User: The target is subunit D of the nuclease SbcCD from Actinomycetes, possibly just one domain of it, and the binder is a 94-residue minibinder.

Target sequence: MRLLHTSDWHLGRSFHGVGMLDAQRNFIEQLLAVVREQSVDVVLIAGDVYDRALPGLDVVKLLDDALVRITDAGAKVVLTSGNHDSAIRLGFASRLLERGGVHLRTRVEDLDSPVLFPLDSDHCAAQPGAPVVAVYGIPYLEPRLVAERLGTQTPSHFDVTQAAVELIREDIARRSEAGPVHSVVLAHTFASGGITSDSERDLSIGGLGAVPLDLFDGFGYTALGHLHGRQELSERVRYSGSPLAYSFSEARHRKVRG

Starting binder: GLSEVLKELAEQGLISVQEIVDFIVHQLILFDRLGVKLSQSDVEGLARTNILWVMYKFGYEATEEEIQEEIQKIKKKVLKEIKKQRPDLYNAIQ

Folding the sequences together gives this model.
Amino acid sequence: MRLLHTSDWHLGRSFHGVGMLDAQRNFIEQLLAVVREQSVDVVLIAGDVYDRALPGLDVVKLLDDALVRITDAGAKVVLTSGNHDSAIRLGFASRLLERGGVHLRTRVEDLDSPVLFPLDSDHCAAQPGAPVVAVYGIPYLEPRLVAERLGTQTPSHFDVTQAAVELIREDIARRSEAGPVHSVVLAHTFASGGITSDSERDLSIGGLGAVPLDLFDGFGYTALGHLHGRQELSERVRYSGSPLAYSFSEARHRKVRG
Amino acid sequence: GLSEVLKELAEQGLISVQEIVDFIVHQLILFDRLGVKLSQSDVEGLARTNILWVMYKFGYEATEEEIQEEIQKIKKKVLKEIKKQRPDLYNAIQ
């Protein structure tokens, strides 16, 4: 199974008052070329497809065209929400997208409800006990908003992320009783393992809300968004980086993971 | 009520009912192209989601009765436009 990891599309964003729609169209074309050329099975989008909550019609059409063309090329889509998420993306439309094969993991209630793909090539013939790839999505977790629902005593980024990961591990354990599970975690968060040297479980990374890298130990792959530079924090934990240049340092980066 | 709020937002150039209708029509055509089997309750759900988002975005409150009245007005306009653009989809929506 081949996974493409991308993040932080921010469709509809302007740069110095100038729309970037043509550049975003060009990114979408290059993404689709990779999906076809590399026979990508699943596109993982680790946060923020839209820049704003109610985008203009041309921005909606751009995403709609991309989603349809990704599915026409034979790939499924799994995406999470980021720190720019809105109530509209959590609304009724997400249910309809799910029924169309575009899988959104944007709600705390869905943390332990993975998208399941057969590990073998036959999508319509999953049998009991056959190996699966289970894709879990952790949306951006605002601690004060989710701590009570997750049962944490302290509304910290560490505590809510730890609670989310524990729910995922419990579901993996339960599913593993029925057959092999290859886990993929899609998350929009700041992981501290590669950037700060001395504060893994400490709020001293400041107001950035960083979580220790070791929270993601044991998953088959962890696909992160939130940071725009491509980073390999460990063999199995990565940031894809921004797909579009929003600064001079990002102009040379095109982030596609196969 | 909510109808007056939407008229004021349109006069201010912020958002209009027609823009909401056009957006929902586009969503329905998208979902149809993805192979989603659509119903009239799906149209109502999309109308509700967009109405609630407008209320959230612009800080307005409304009763459930006002929301339901606006849902039915928007659904009627959406279905009229679908019948015009995509009569096959109109006939398939139950």

What is the site like?

Advisor: It is mostly helical. Nonpolar target residues such as Leu57, Val68, Phe92, Leu96 and Leu97 lie among charged ones such as Lys61, Asp64 and Arg99. The binder meets them with its second and third helices and the connecting loop. All structures and binding effects here come from modelling, and none is an experimental measurement. Each trial makes one swap in the parent sequence, meaning the best design so far.

User: What does p.Val36Met do in the binder's loop?

Advisor: It gives a much poorer predicted binder. Val36 rests against the target's Leu96 and Arg99, whereas the methionine variant cannot be placed reliably on the target. A short, branched side chain may fit this corner better than a long, flexible one. Valine stays.

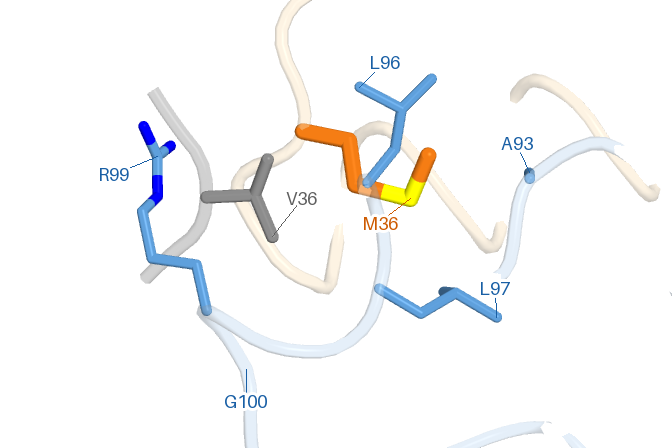
The p.Val36Met swap near target Leu96 and Arg99, with the old side chain gray, the new one orange and target residues blue. Each close-up shows one of several predicted models, with close polar atoms joined by dashes; the text follows the consensus of the predictions, so the two can differ.

User: How about p.Gln27Asp, in the second helix?

Advisor: The modelled interaction gets weaker. Gln27 only grazes the target's Ala93, and with aspartate the binding arrangement becomes uncertain. A negative charge may be costly beside that nonpolar surface, and aspartate is also a poor helix former. The swap is dropped.

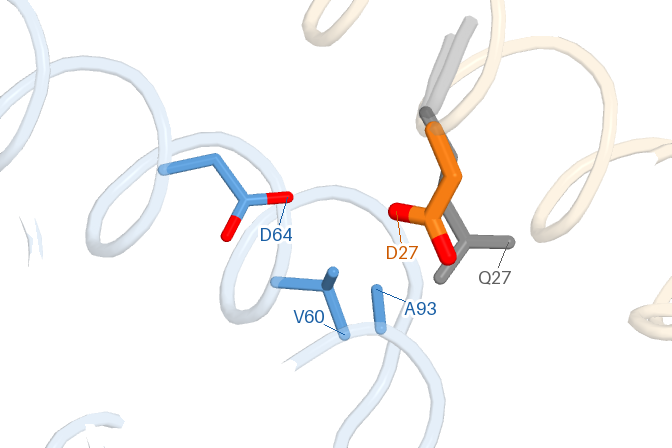
The p.Gln27Asp swap with target Val60, Asp64 and Ala93.

User: And p.His26Glu, one position earlier?

Advisor: The predicted effect is positive, and Glu26 enters the parent sequence. Histidine touches the target's Lys61; glutamate keeps that contact and also reaches Leu57. Its charge may suit the lysine, despite the like-charged target Asp64 nearby.

Other binder residues adjust too. Arg33 gains a salt bridge to target Asp65, Trp53 a hydrogen bond to the backbone of target Asp85, and Leu30 a contact with target Leu97, while Leu46 leaves target Leu96. The benefit may therefore be spread across the interface.

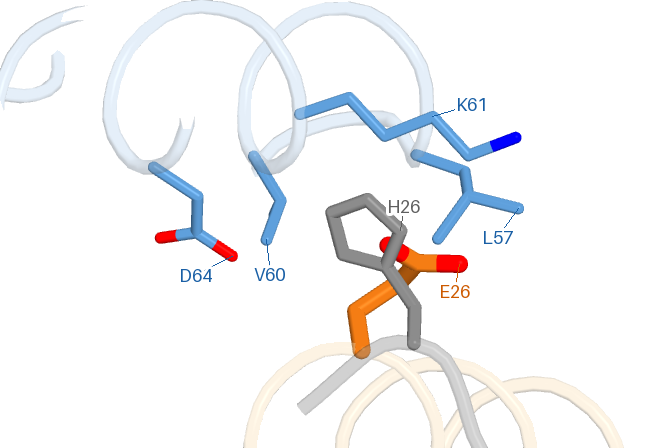
The p.His26Glu swap with target Leu57, Lys61 and Asp64.

User: What happens with p.Leu34Tyr, near the end of that helix?

Advisor: The predicted effect is strongly negative, so leucine stays. Leu34 sits against the target's Val68 and Thr71, but tyrosine yields no dependable model of the complex. Its rigid ring and polar hydroxyl are probably hard to accommodate there.

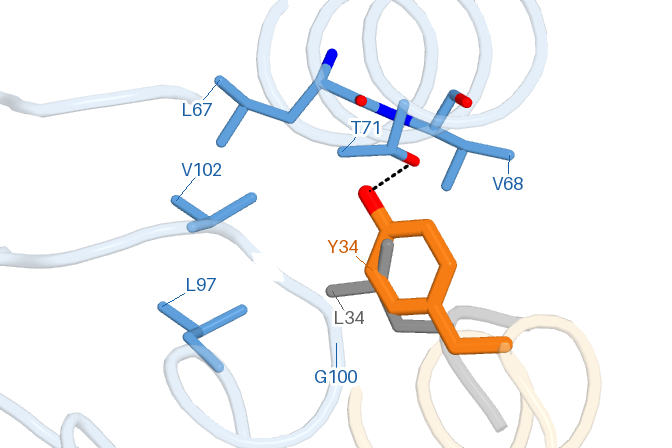
The p.Leu34Tyr swap with target Leu67, Val68 and Thr71.

User: What about p.Leu34Met?

Advisor: This is a poorer predicted binder and is set aside. Methionine contacts the target's Gly100 and Val102 instead of Val68 and Thr71. The binder's Leu30 also loses target Leu97, and its Val36 loses target Leu96, though its Leu46 regains Leu96. Being nonpolar seems insufficient here; leucine's branched shape apparently matters too.

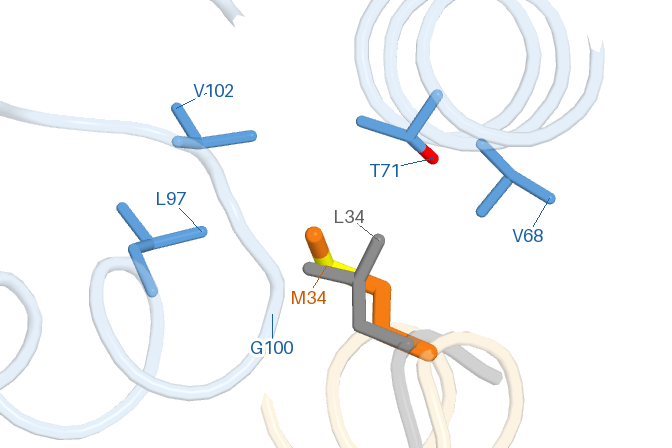
The p.Leu34Met swap with target Val68, Thr71, Gly100 and Val102.

User: How does p.Phe31His fare, also in the second helix?

Advisor: The modelled interaction gets far weaker. Phe31 covers the target's Ala93, Leu96 and Leu97, and with histidine the binder has no well-defined placement. That nonpolar patch probably offers nothing to repay stripping water from histidine's ring nitrogens. The parent sequence is unchanged.

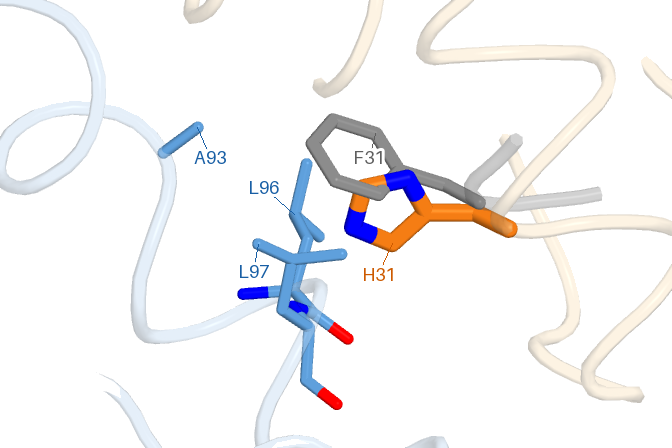
The p.Phe31His swap with target Ala93, Leu96 and Leu97.

User: And p.Leu30Ile next door?

Advisor: It makes a much poorer predicted binder and is discarded. Leu30 lies against the target's Asp64 and Leu97, while the isoleucine variant gives no trustworthy arrangement. The two side chains are the same size, so shape is the likely issue: isoleucine branches closer to the backbone.

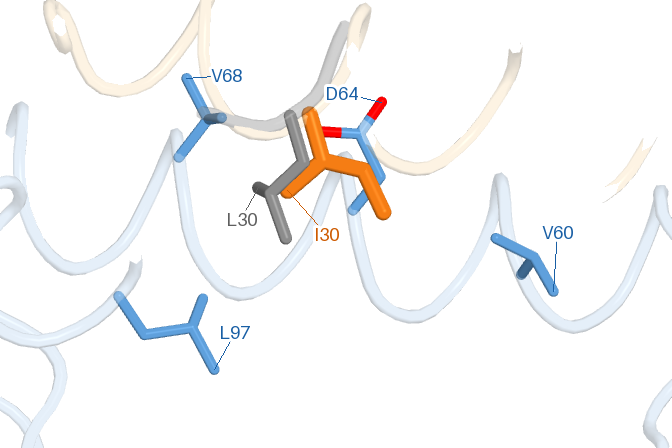
The p.Leu30Ile swap with target Val60, Asp64 and Leu97.

User: What does p.Gln27Leu do?

Advisor: The modelled interaction gets stronger, and Leu27 is carried forward. In this parent, glutamine brushes the target's Leu90 and Ala93, and leucine brushes only Ala93. The binder's Thr49 shifts from target Arg89 to Phe92, and its Trp53 loses the backbone hydrogen bond to target Asp85.

These contacts do not explain the gain. Plausibly a nonpolar, helix-friendly residue suits this spot, which would also fit the aspartate result.

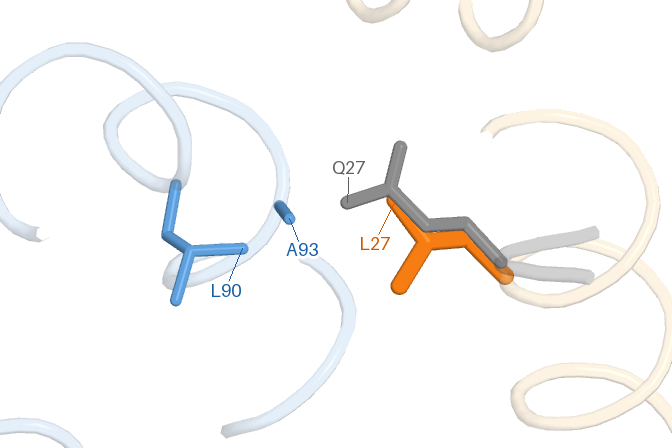
The p.Gln27Leu swap with target Leu90 and Ala93.

User: What comes of p.Leu30Gln?

Advisor: The predicted effect is strongly negative. Leu30 now touches the target's Asp64 and Leu67, and glutamine leaves the complex without a reliable model. A polar amide is probably a poor substitute beside the target's leucine. Leu30 remains.

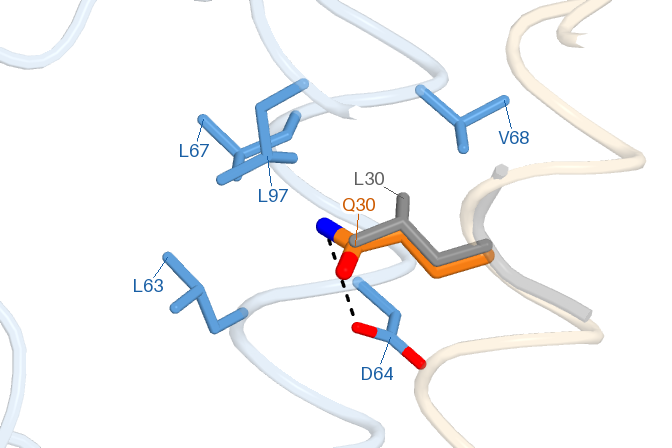
The p.Leu30Gln swap with target Asp64, Leu67 and Leu97.

User: And p.Phe31Gln?

Advisor: That is a far poorer predicted binder, so it is not kept. Phenylalanine's packing on target Ala93, Leu96 and Leu97 gives way to an uncertain placement. Together with the histidine trial, this suggests that the patch disfavors polar side chains.

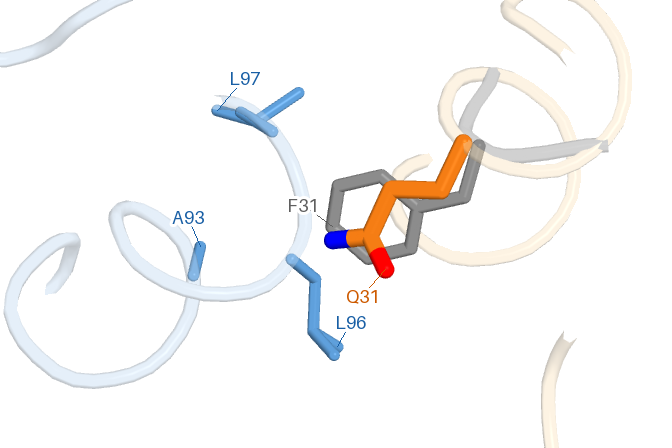
The p.Phe31Gln swap with target Ala93, Leu96 and Leu97.

User: How about p.Phe31Ile?

Advisor: It is a better predicted binder and becomes the parent sequence. Isoleucine gives up the target's Ala93 but holds Leu96 and Leu97. Meanwhile the binder's Leu27 gains target Leu90 and its Leu34 gains target Val102, although its Val36 loses target Leu96. The position seems to need nonpolar character without needing a ring, and the smaller side chain may let its neighbors settle closer.

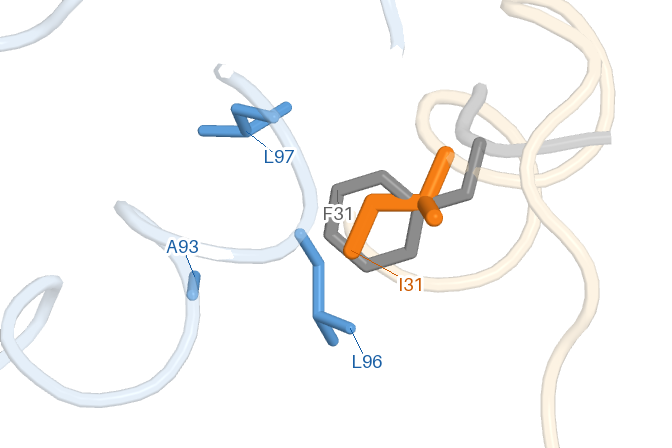
The p.Phe31Ile swap with target Ala93, Leu96 and Leu97.

User: What does p.Leu30Gln do with Ile31 beside it?

Advisor: The modelled interaction gets weaker, though less drastically than before. Leucine touches the target's Asp64, Leu67 and Leu97, while glutamine keeps only Asp64. Losing the nonpolar partners is the likely cost, so Leu30 stays. The comparison also shows that the size of a swap's effect can depend on its neighbors.

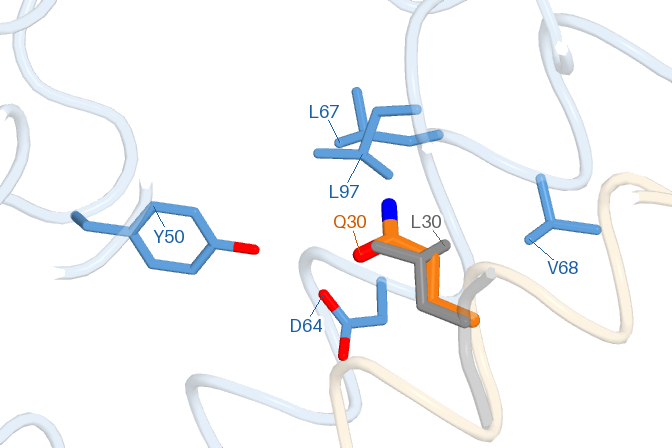
The p.Leu30Gln swap with target Tyr50, Asp64, Leu67 and Leu97.

User: In the third helix, what about p.Thr49Trp?

Advisor: The predicted effect is negative, and threonine is retained. Thr49 lies against the target's Phe92; tryptophan adds Ile88 and Gly91, but the binder's Trp53 stops packing against target Asp85. The bulky ring may disturb that neighbor, so touching more of the target need not help.

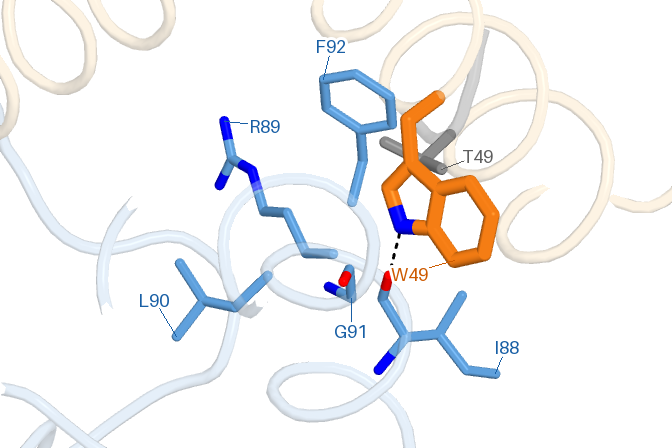
The p.Thr49Trp swap with target Ile88, Gly91 and Phe92.

User: And p.Ser41Glu, toward the start of that helix?

Advisor: The predicted effect is essentially neutral, and the parent sequence keeps serine. Both side chains merely skim the target's Phe92. The position is probably too peripheral for the added length and charge to matter.

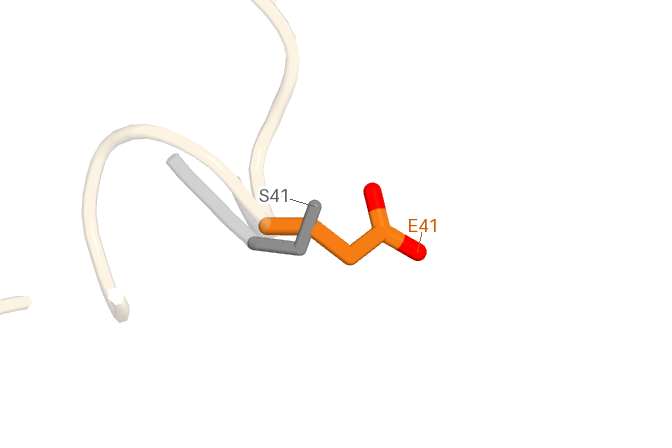
The p.Ser41Glu swap, with no target residue close enough to be drawn.

User: Back in the second helix, what does p.Leu34Arg do?

Advisor: The modelled interaction gets much weaker, and the swap is rejected. Leu34 now nestles among the target's Val68, Thr71 and Val102, whereas arginine produces no credible arrangement. A long, charged side chain presumably fits this largely nonpolar pocket badly. None of the replacements tried here matches leucine.

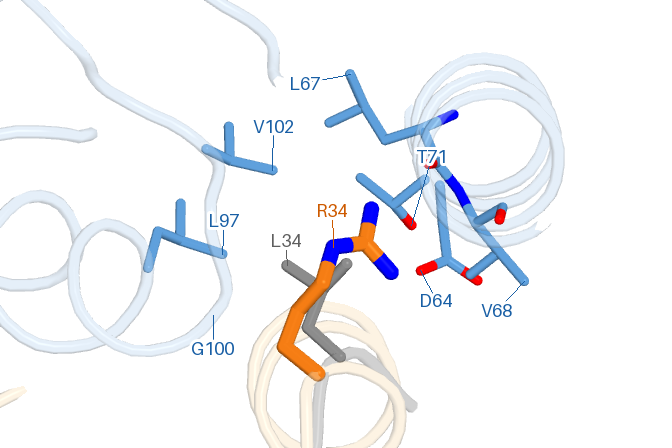
The p.Leu34Arg swap with target Val68, Thr71 and Val102.

User: What about p.Trp53Asn, in the third helix?

Advisor: It is a far poorer predicted binder, so tryptophan stays. Trp53 spans the target's Ala53, Leu54, Asp85, Ile88 and Arg89 and hydrogen-bonds to Asp85. Asparagine reaches only Ile88. The binder's Phe23 also loses target Arg89 and Leu90, and its Glu26 loses target Val60. This suggests that the large ring anchors this end of the interface and helps seat the second helix too.

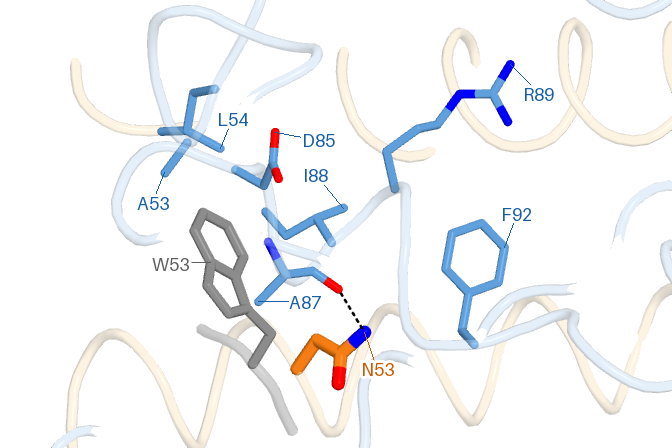
The p.Trp53Asn swap with target Ala53, Leu54, Asp85, Ile88 and Arg89.

User: And p.Leu46Ile, in the same helix?

Advisor: The predicted effect is positive, and the swap is kept. Both side chains contact the target's Phe92 and Ala93, so the visible changes lie elsewhere. The binder's Leu27 now packs against target Ala93, its Val36 regains target Leu96, and its Thr49 hydrogen-bonds to the backbone of target Arg89. Isoleucine's different branching may subtly adjust how the helices sit.

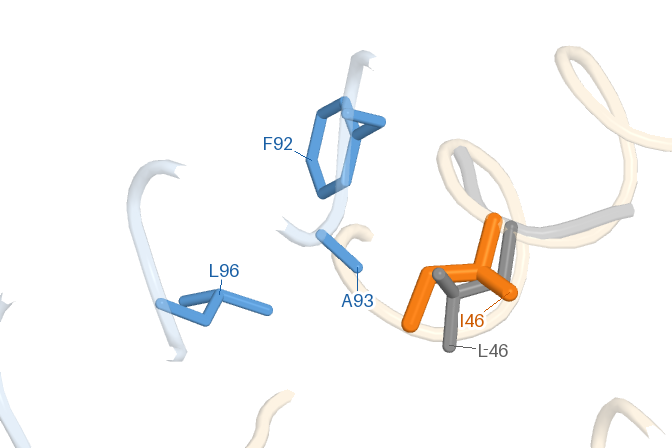
The p.Leu46Ile swap with target Phe92, Ala93 and Leu96.

User: Which design is best overall?

Advisor: The one combining p.His26Glu, p.Gln27Leu, p.Phe31Ile and p.Leu46Ile. It is a far better predicted binder than the starting design, and its interface is modelled with confidence, though whether it really binds is unknown.

Final binder: GLSEVLKELAEQGLISVQEIVDFIVELLILIDRLGVKLSQSDVEGIARTNILWVMYKFGYEATEEEIQEEIQKIKKKVLKEIKKQRPDLYNAIQ

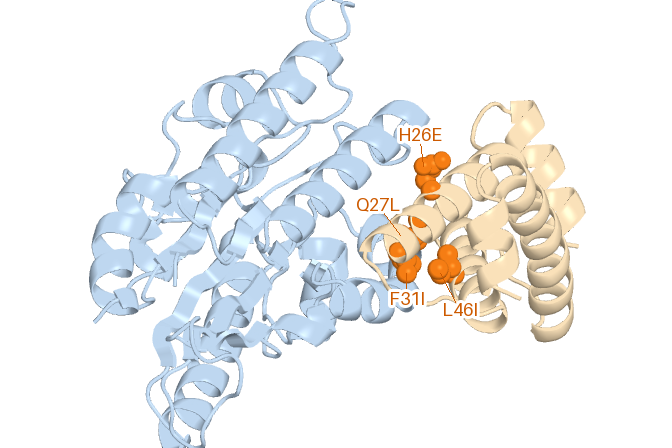
The whole final complex, with the target pale blue, the binder pale orange and side chains that differ from the start as orange spheres.

User: What does this target want from a binder?

Advisor: The predictions favor a closely fitted nonpolar core. On the binder's second helix, that means Leu27 against target Leu90 and Ala93, Leu30 against target Leu67 and Leu97, Ile31 against target Leu96 and Leu97, and Leu34 against target Val68, Thr71 and Val102. The binder's compact Val36 continues this surface at target Leu96. On the third helix, they favor Ile46 over target Phe92 and Ala93, a small Thr49, and the broad ring of Trp53 by target Asp85, Ile88 and Arg89.

Charge appears best suited to the rim, with binder Glu26 beside target Lys61. The binder's Arg33 and Lys57 form salt bridges to target Asp65 and Asp85 respectively, though neither is varied in these trials.

The predictions disfavor aspartate at binder position 27, polar residues at 30 and 31, longer or bulkier side chains at 34, 36 and 49, and a small polar one at 53. Shape has to be judged position by position, since replacing leucine with isoleucine strengthens the modelled interaction at 46 but greatly weakens it at 30.